# Nanobody variants against non-histone chromosomal protein 6

Target, fungal non-histone chromosomal protein 6: MPKAAAKSKTTGKVEKRRAKKDPNAPKRGLSAYMFFANEQRENVREENPGVSFGQVGKILGERWKALSDKQRAPYEAKAAADKKRYEDEKQAYNAEADEEESS

Starting nanobody: QVQLVESGGGLVQAEGSLRLSCLVSGDISSVNSMGWYRQAPGKQREFVARITRFGITNYADSVRGRFTISKDNSKKTLYLQMGSLQPEDTAVYYCRLKLNLSYWGQGTQVTVSS

The target site is mostly helical. It includes acidic E39, E46 and E47, basic R63 and K78, polar Q40, N43 and Q71, and the nonpolar surfaces of F36, P74, Y75 and the loop residue L67. Numbering is sequential along each chain and follows no antibody scheme.

All structures and binding outcomes are predictions from modeled interfaces, not measurements. Each mutant is built on the current lead and compared with it. The first lead is the starting nanobody, which the model cannot place reliably on the target.

## R50Y, T52S and I56Y

Together, R50Y, T52S and I56Y are predicted to weaken binding. These CDR2 changes remove a positive charge and a methyl group and add aromatic bulk. Neither the lead nor the mutant has a dependable pose, so contacts cannot explain the loss. The changes are dropped.

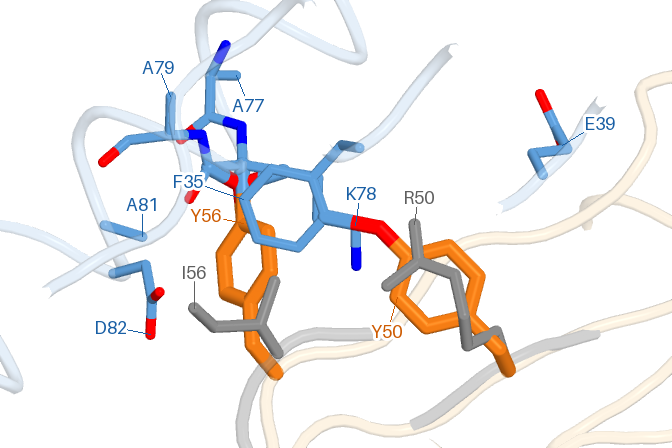
R50Y and I56Y near target E39, K78 and D82, with the old binder laid onto the new pose, old side chains in gray, new ones in orange and target residues in blue. In every panel, a dashed line is a polar contact in that particular model; the discussion ignores those that don't recur across predictions.

## N58S

Once N58S is made, the predicted interaction stays about as it is in the lead. Serine is a smaller polar residue at this CDR2 position, and the binder's placement remains uncertain. The lead keeps N58.

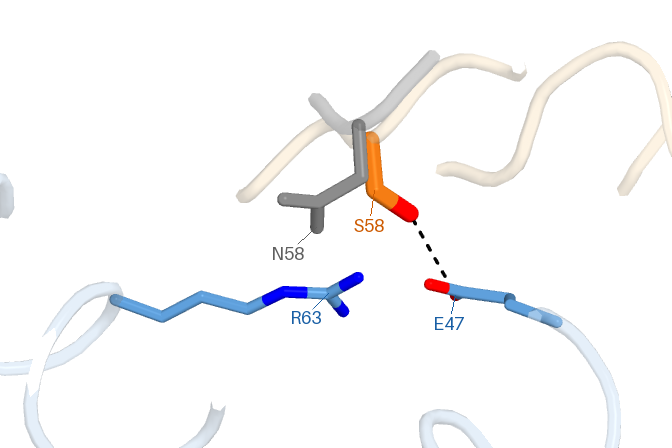
N58S with target E47 and R63.

## R50I

The predicted consequence of R50I for complex formation is a loss. A branched hydrocarbon replaces a cationic CDR2 side chain. Positive charge may be useful near the site's glutamates, but without a reliable pose this is conjecture. R50 stays.

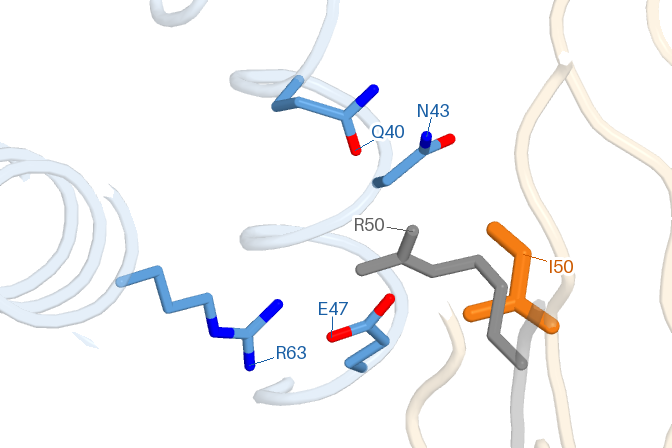
R50I with target Q40, N43, E47 and R63.

## N32H, I56Y and R96H

Computationally, the mutant carrying N32H, I56Y and R96H binds less favorably than the lead. It adds a ring to each of CDR1, CDR2 and CDR3, and gives up the charge of binder R96. No clear pose emerges, and the loss cannot be assigned to any one change. None is kept.

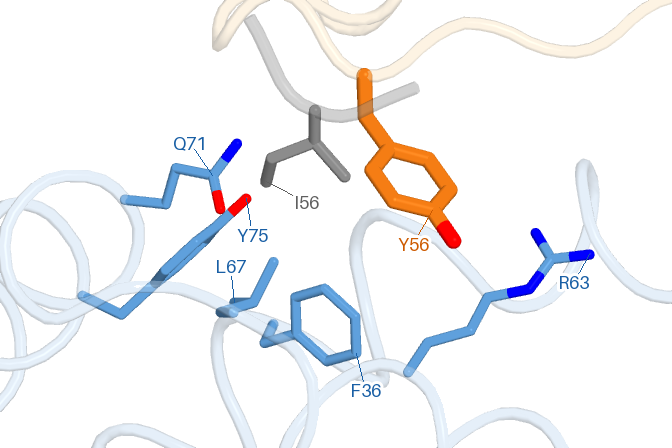
I56Y with target F36, R63, L67, Q71 and Y75.

## N32S

N32S has essentially no effect on predicted binding. It shortens a polar CDR1 side chain and leaves the binding mode unresolved. The starting nanobody remains the lead.

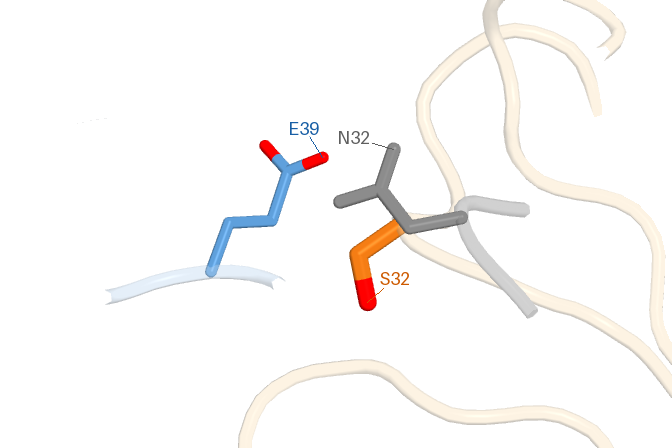
N32S with target E39.

## I56Y

Once I56Y is made on its own, the predicted interaction is undermined. Both earlier mutants containing it also lose, and this one shows that the change is unfavorable by itself. Tyrosine may be too large or the wrong shape here, although no trustworthy pose confirms that. I56 is retained.

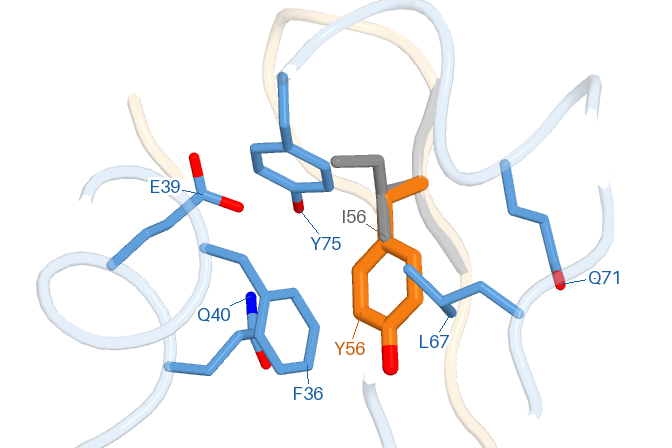
I56Y with target F36, L67, Q71 and Y75, with the old binder laid onto the new pose.

## F54Y

For F54Y, the predicted result is a large gain in complex formation. The binder now adopts a defined pose, with Y54 of CDR2 resting against target P74 and Y75. Proline and tyrosine rings are good partners for an aromatic side chain. Phenylalanine has the same ring, however, and the contacts do not show why the added hydroxyl matters so much. This mutant becomes the lead.

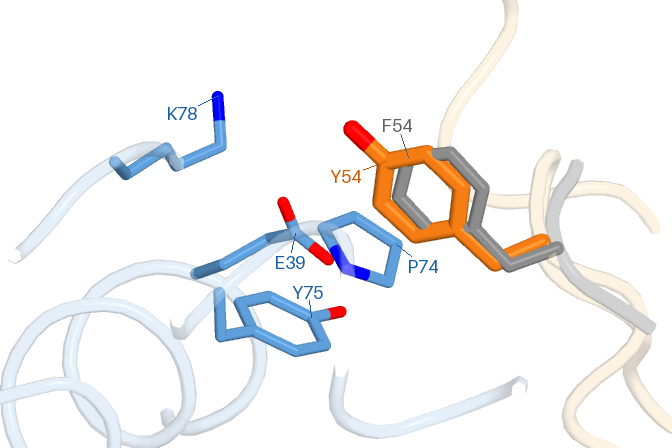
F54Y with target E39, P74, Y75 and K78.

## G55D

The G55D mutant is computed to bind more favorably than the lead. In CDR2, G55 only grazes target Q71, whereas D55 forms a backbone hydrogen bond to it. Because that bond uses the main chain, aspartate may help by steadying the loop's conformation. G55D joins F54Y in the lead.

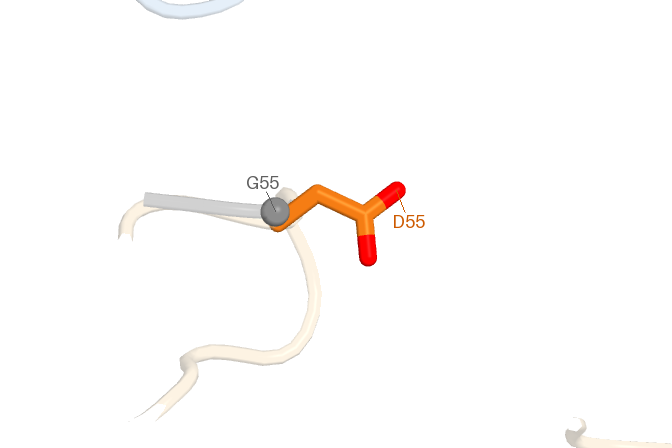
G55D, with no target residue close enough to be drawn.

## T52Y, T57I and N58G

In combination, T52Y, T57I and N58G improve predicted binding. T52 only brushes target Q40, but the longer Y52 lies against target N43 and E47 and hydrogen-bonds to E47. I57 comes into faint contact with target R63. G58 gives up the hydrogen bond and packing that N58 makes with R63, and sits at the edge of both that residue and E47.

Elsewhere, binder Y54 gains a backbone hydrogen bond to target Q71, and binder I56 settles against target F36 and R63. Binder S33 loses its hydrogen bond to target N43, and binder R50 no longer rests on N43 and E47. CDR2 appears to reseat, though no single change can be credited. All three are carried forward.

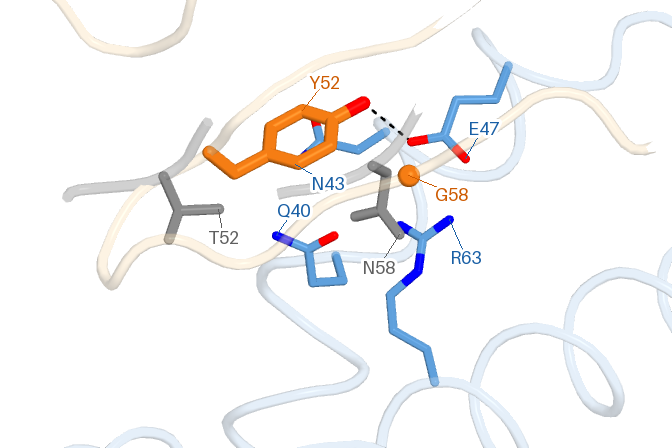
T52Y and N58G with target Q40, N43, E47 and R63.

## Y52L

Once Y52L is made, the predicted interaction is severely undermined. Leucine cannot reproduce the tyrosine's hydrogen bond to target E47, and it makes only marginal contact with target Q40 and N43. Binder R50 forms a salt bridge with E47 instead, but also approaches the like-charged target R63. Binder Y54 loses its bond to target Q71, and binder I56 comes away from target F36 and R63.

A purely nonpolar side chain seems ill suited to this polar patch, with effects that spread along the loop. Y52 stays.

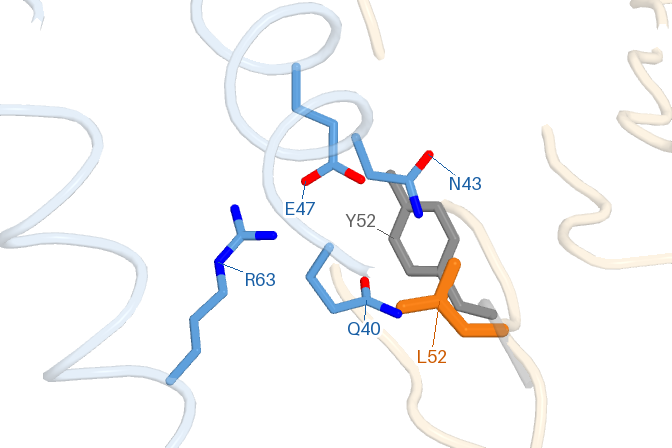
Y52L with target Q40, N43, E47 and R63.

## R53K

R53K makes no appreciable difference to predicted complex formation. In CDR2, R53 hardly reaches target E39, while K53 lies against it and forms a salt bridge. The lysine is also close to target K78, so repulsion may offset the attraction. The lead keeps R53.

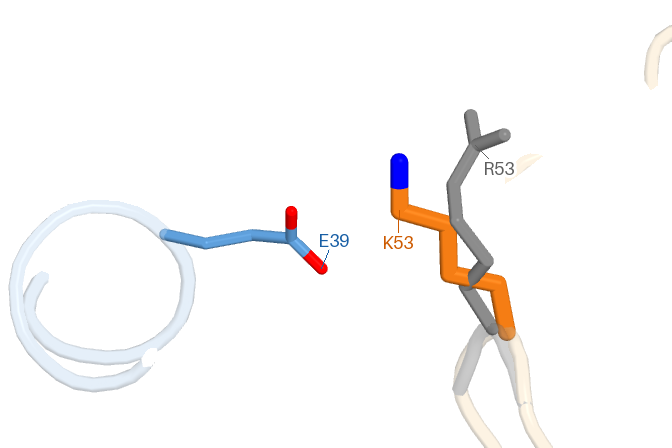
R53K with target E39.

## G58F

Computationally, the G58F mutant binds far less favorably than the lead. Glycine sits at the margin of target E47 and R63, and with phenylalanine in its place the model no longer finds a reliable pose. A large ring probably does not fit where this version of CDR2 approaches the target. The change is discarded.

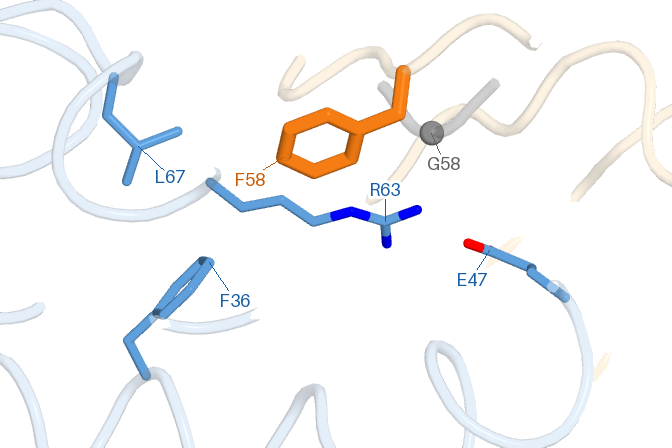
G58F with target F36, E47, R63 and L67.

## G58A

G58A leaves predicted binding about the same. Like glycine, alanine only skims target E47 and R63, although binder I56 loses its packing against target F36. There is apparently room for a methyl group but no benefit from it, and the lead retains G58.

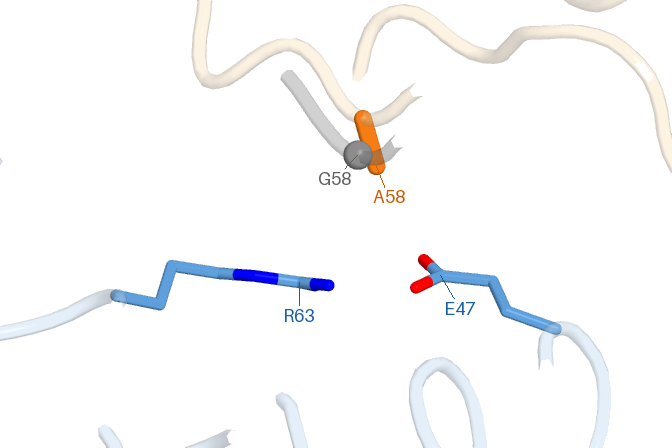
G58A with target E47 and R63.

## Y54V

Once Y54V is made, the predicted interaction is greatly weakened. Y54 covers target P74 and Y75 and bonds through its backbone to target Q71, whereas the valine mutant has no settled pose. Valine is hydrophobic, but probably too short to replace the ring's broad contact. Y54 is kept.

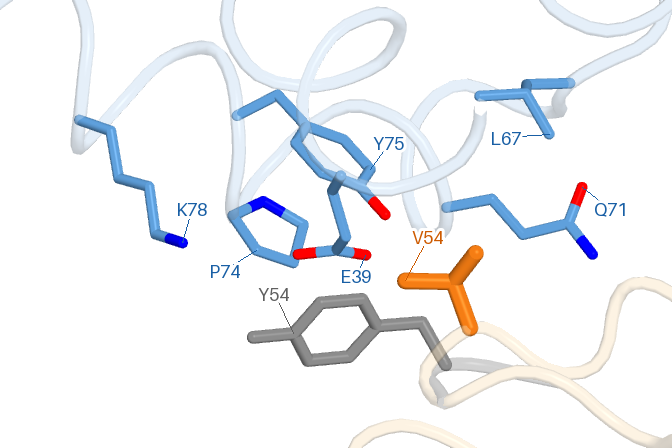
Y54V with target Q71, P74, Y75 and K78.

## Y54F, D55G and G58S

The predicted consequence of combining Y54F, D55G and G58S is a large loss, and the pose shifts. F54 rests on target Q71 in place of P74 and Y75, G55 has no lasting contact, and the backbone bonds from both positions to Q71 disappear. Binder I56 leaves target F36, R63 and L67.

New contacts do not compensate. S58 touches and hydrogen-bonds to target E47, the binder's framework residues Y37 and F47 meet target E46, and binder R50 meets target N43. The mutant reverses two earlier gains, which plausibly accounts for the loss, but the effect of serine cannot be separated. The lead is unchanged.

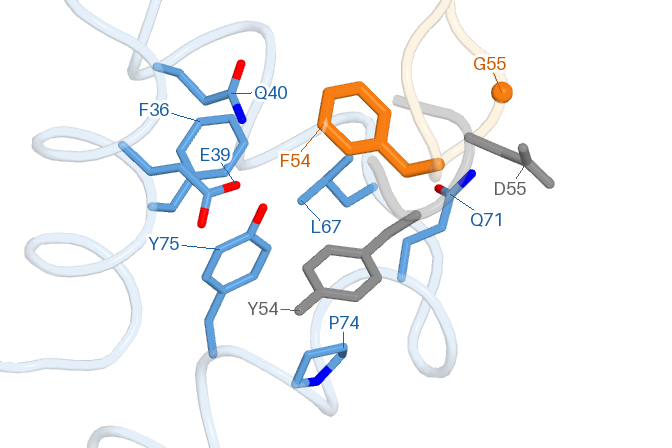
Y54F and D55G with target F36, L67, Q71, P74 and Y75.

## Y52H

The Y52H mutant is computed to bind comparably to the lead. Histidine trades the tyrosine's contacts, including the bond to target E47, for hydrogen bonds to target E39 and N43 and packing against Q40. Binder Y37 and F47 reach target E46 and binder R50 reaches N43, while binder I56 parts from target R63.

Set beside leucine, this suggests that position 52 benefits from a ring able to hydrogen-bond, with some freedom in its partners. The lead keeps Y52.

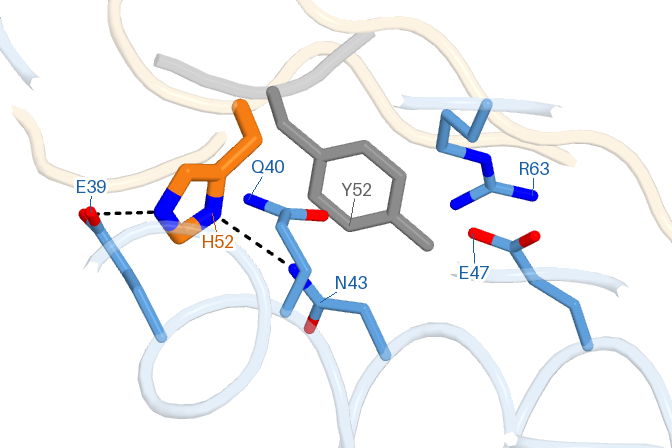
Y52H with target E39, Q40, N43, E47 and R63.

## G58Q

G58Q sharply weakens predicted binding. Glutamine lies against target R63, which glycine only skims, and binder R50 gains a salt bridge with target E47 as binder I56 reaches target Q71. However, binder Y52 stops packing against E47, Y54 loses its backbone bond to Q71, and I56 leaves target F36.

Asparagine is accommodated at position 58 in earlier leads, but in the reseated loop a long side chain seems to displace more valuable contacts. G58 stays.

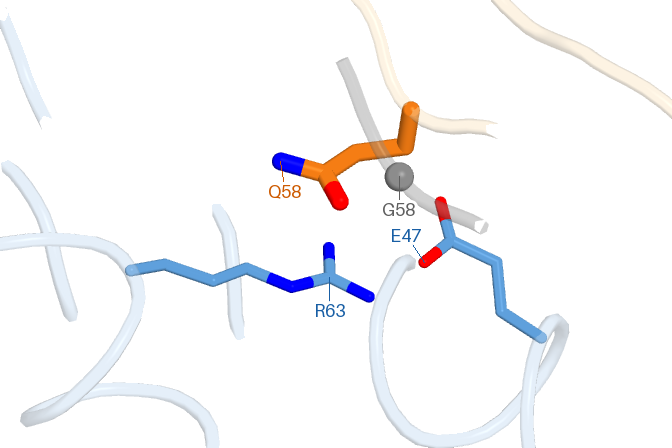
G58Q with target E47 and R63.

## D55L, I56Y and R96K

Once D55L, I56Y and R96K are made, the predicted interaction is much weaker and the pose moves. L55 lacks the backbone bond to target Q71. I56 nestles among target F36, R63, L67 and Y75, whereas Y56 engages only R63, by packing and a hydrogen bond. In CDR3, K96 keeps the positive charge of R96 but not its salt bridge with target E46.

Binder Y54 also leaves target P74 and Y75, and new contacts from binder Y37 and F47 to target E46 and from binder R50 to target N43 do not make up for this. The result agrees with the earlier cost of I56Y, but each change's share is unknown. None is adopted.

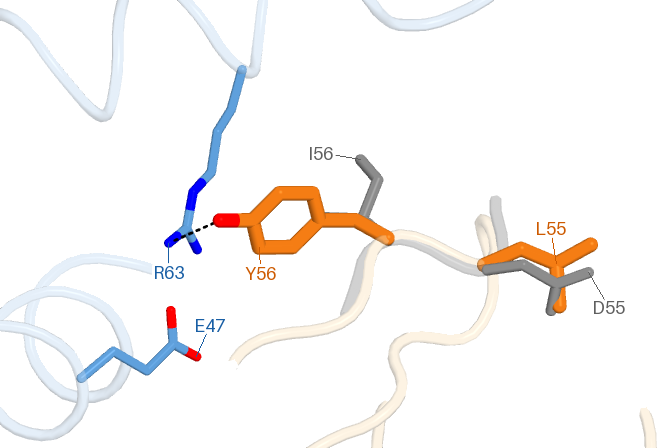
D55L and I56Y with target E47 and R63, with the old binder laid onto the new pose.

## Y54D

For Y54D, the predicted result is a large loss in complex formation. The tyrosine's contacts with target Q71, P74 and Y75 give way to an unresolved pose. A short, charged side chain is presumably a poor match for the proline and tyrosine rings, and the result suggests that polarity alone does not explain the value of Y54. The change is dropped.

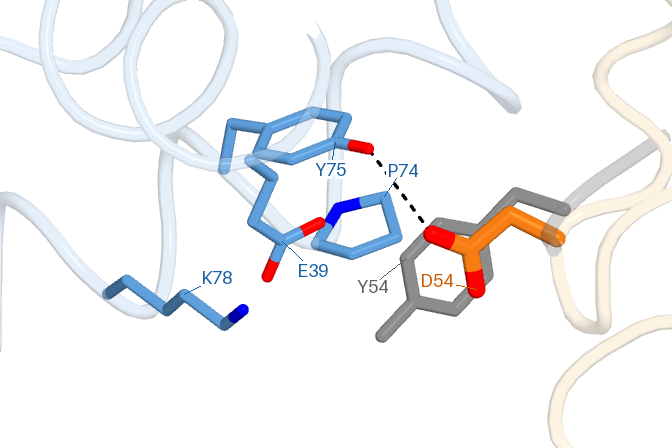
Y54D with target E39, P74, Y75 and K78.

## The final design

The best design carries T52Y, F54Y, G55D, T57I and N58G. It is predicted to bind far better than the starting nanobody, and its modeled interface is of moderate confidence.

Final sequence: QVQLVESGGGLVQAEGSLRLSCLVSGDISSVNSMGWYRQAPGKQREFVARIYRYDIIGYADSVRGRFTISKDNSKKTLYLQMGSLQPEDTAVYYCRLKLNLSYWGQGTQVTVSS

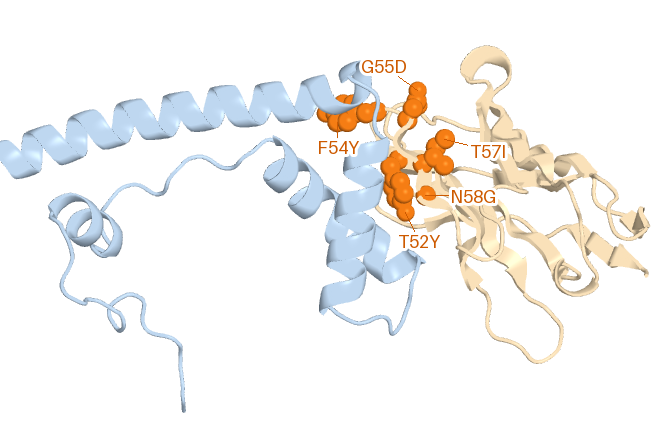
The whole final complex, with the target in pale blue, the binder in pale orange and side chains that differ from the start as orange spheres.

## What the target wants from a binder

The predictions favor an interface carried mainly by CDR2. At binder position 54 they favor tyrosine, lying against target P74 and Y75; valine, aspartate and even phenylalanine do much worse. At 55 they favor aspartate over glycine, with the backbone of both 54 and 55 bonded to target Q71. At 56 they favor isoleucine over tyrosine, seated among target F36, R63, L67 and Y75.

Position 52 faces a polar patch around target N43 and E47, where tyrosine or histidine serves and leucine does not. Position 58 is best kept as glycine or alanine in this loop, avoiding phenylalanine and glutamine. Beyond CDR2, binder R96 forms a salt bridge with target E46 and framework F47 rests against target E47, although neither is tested alone, and nor is I57.

Added salt bridges or hydrogen bonds do not by themselves ensure a predicted gain. The modeled target is best served by keeping the fit of binder positions 52, 54, 55 and 56 intact, and by avoiding changes that disturb it or bring positive charge close to target R63 or K78.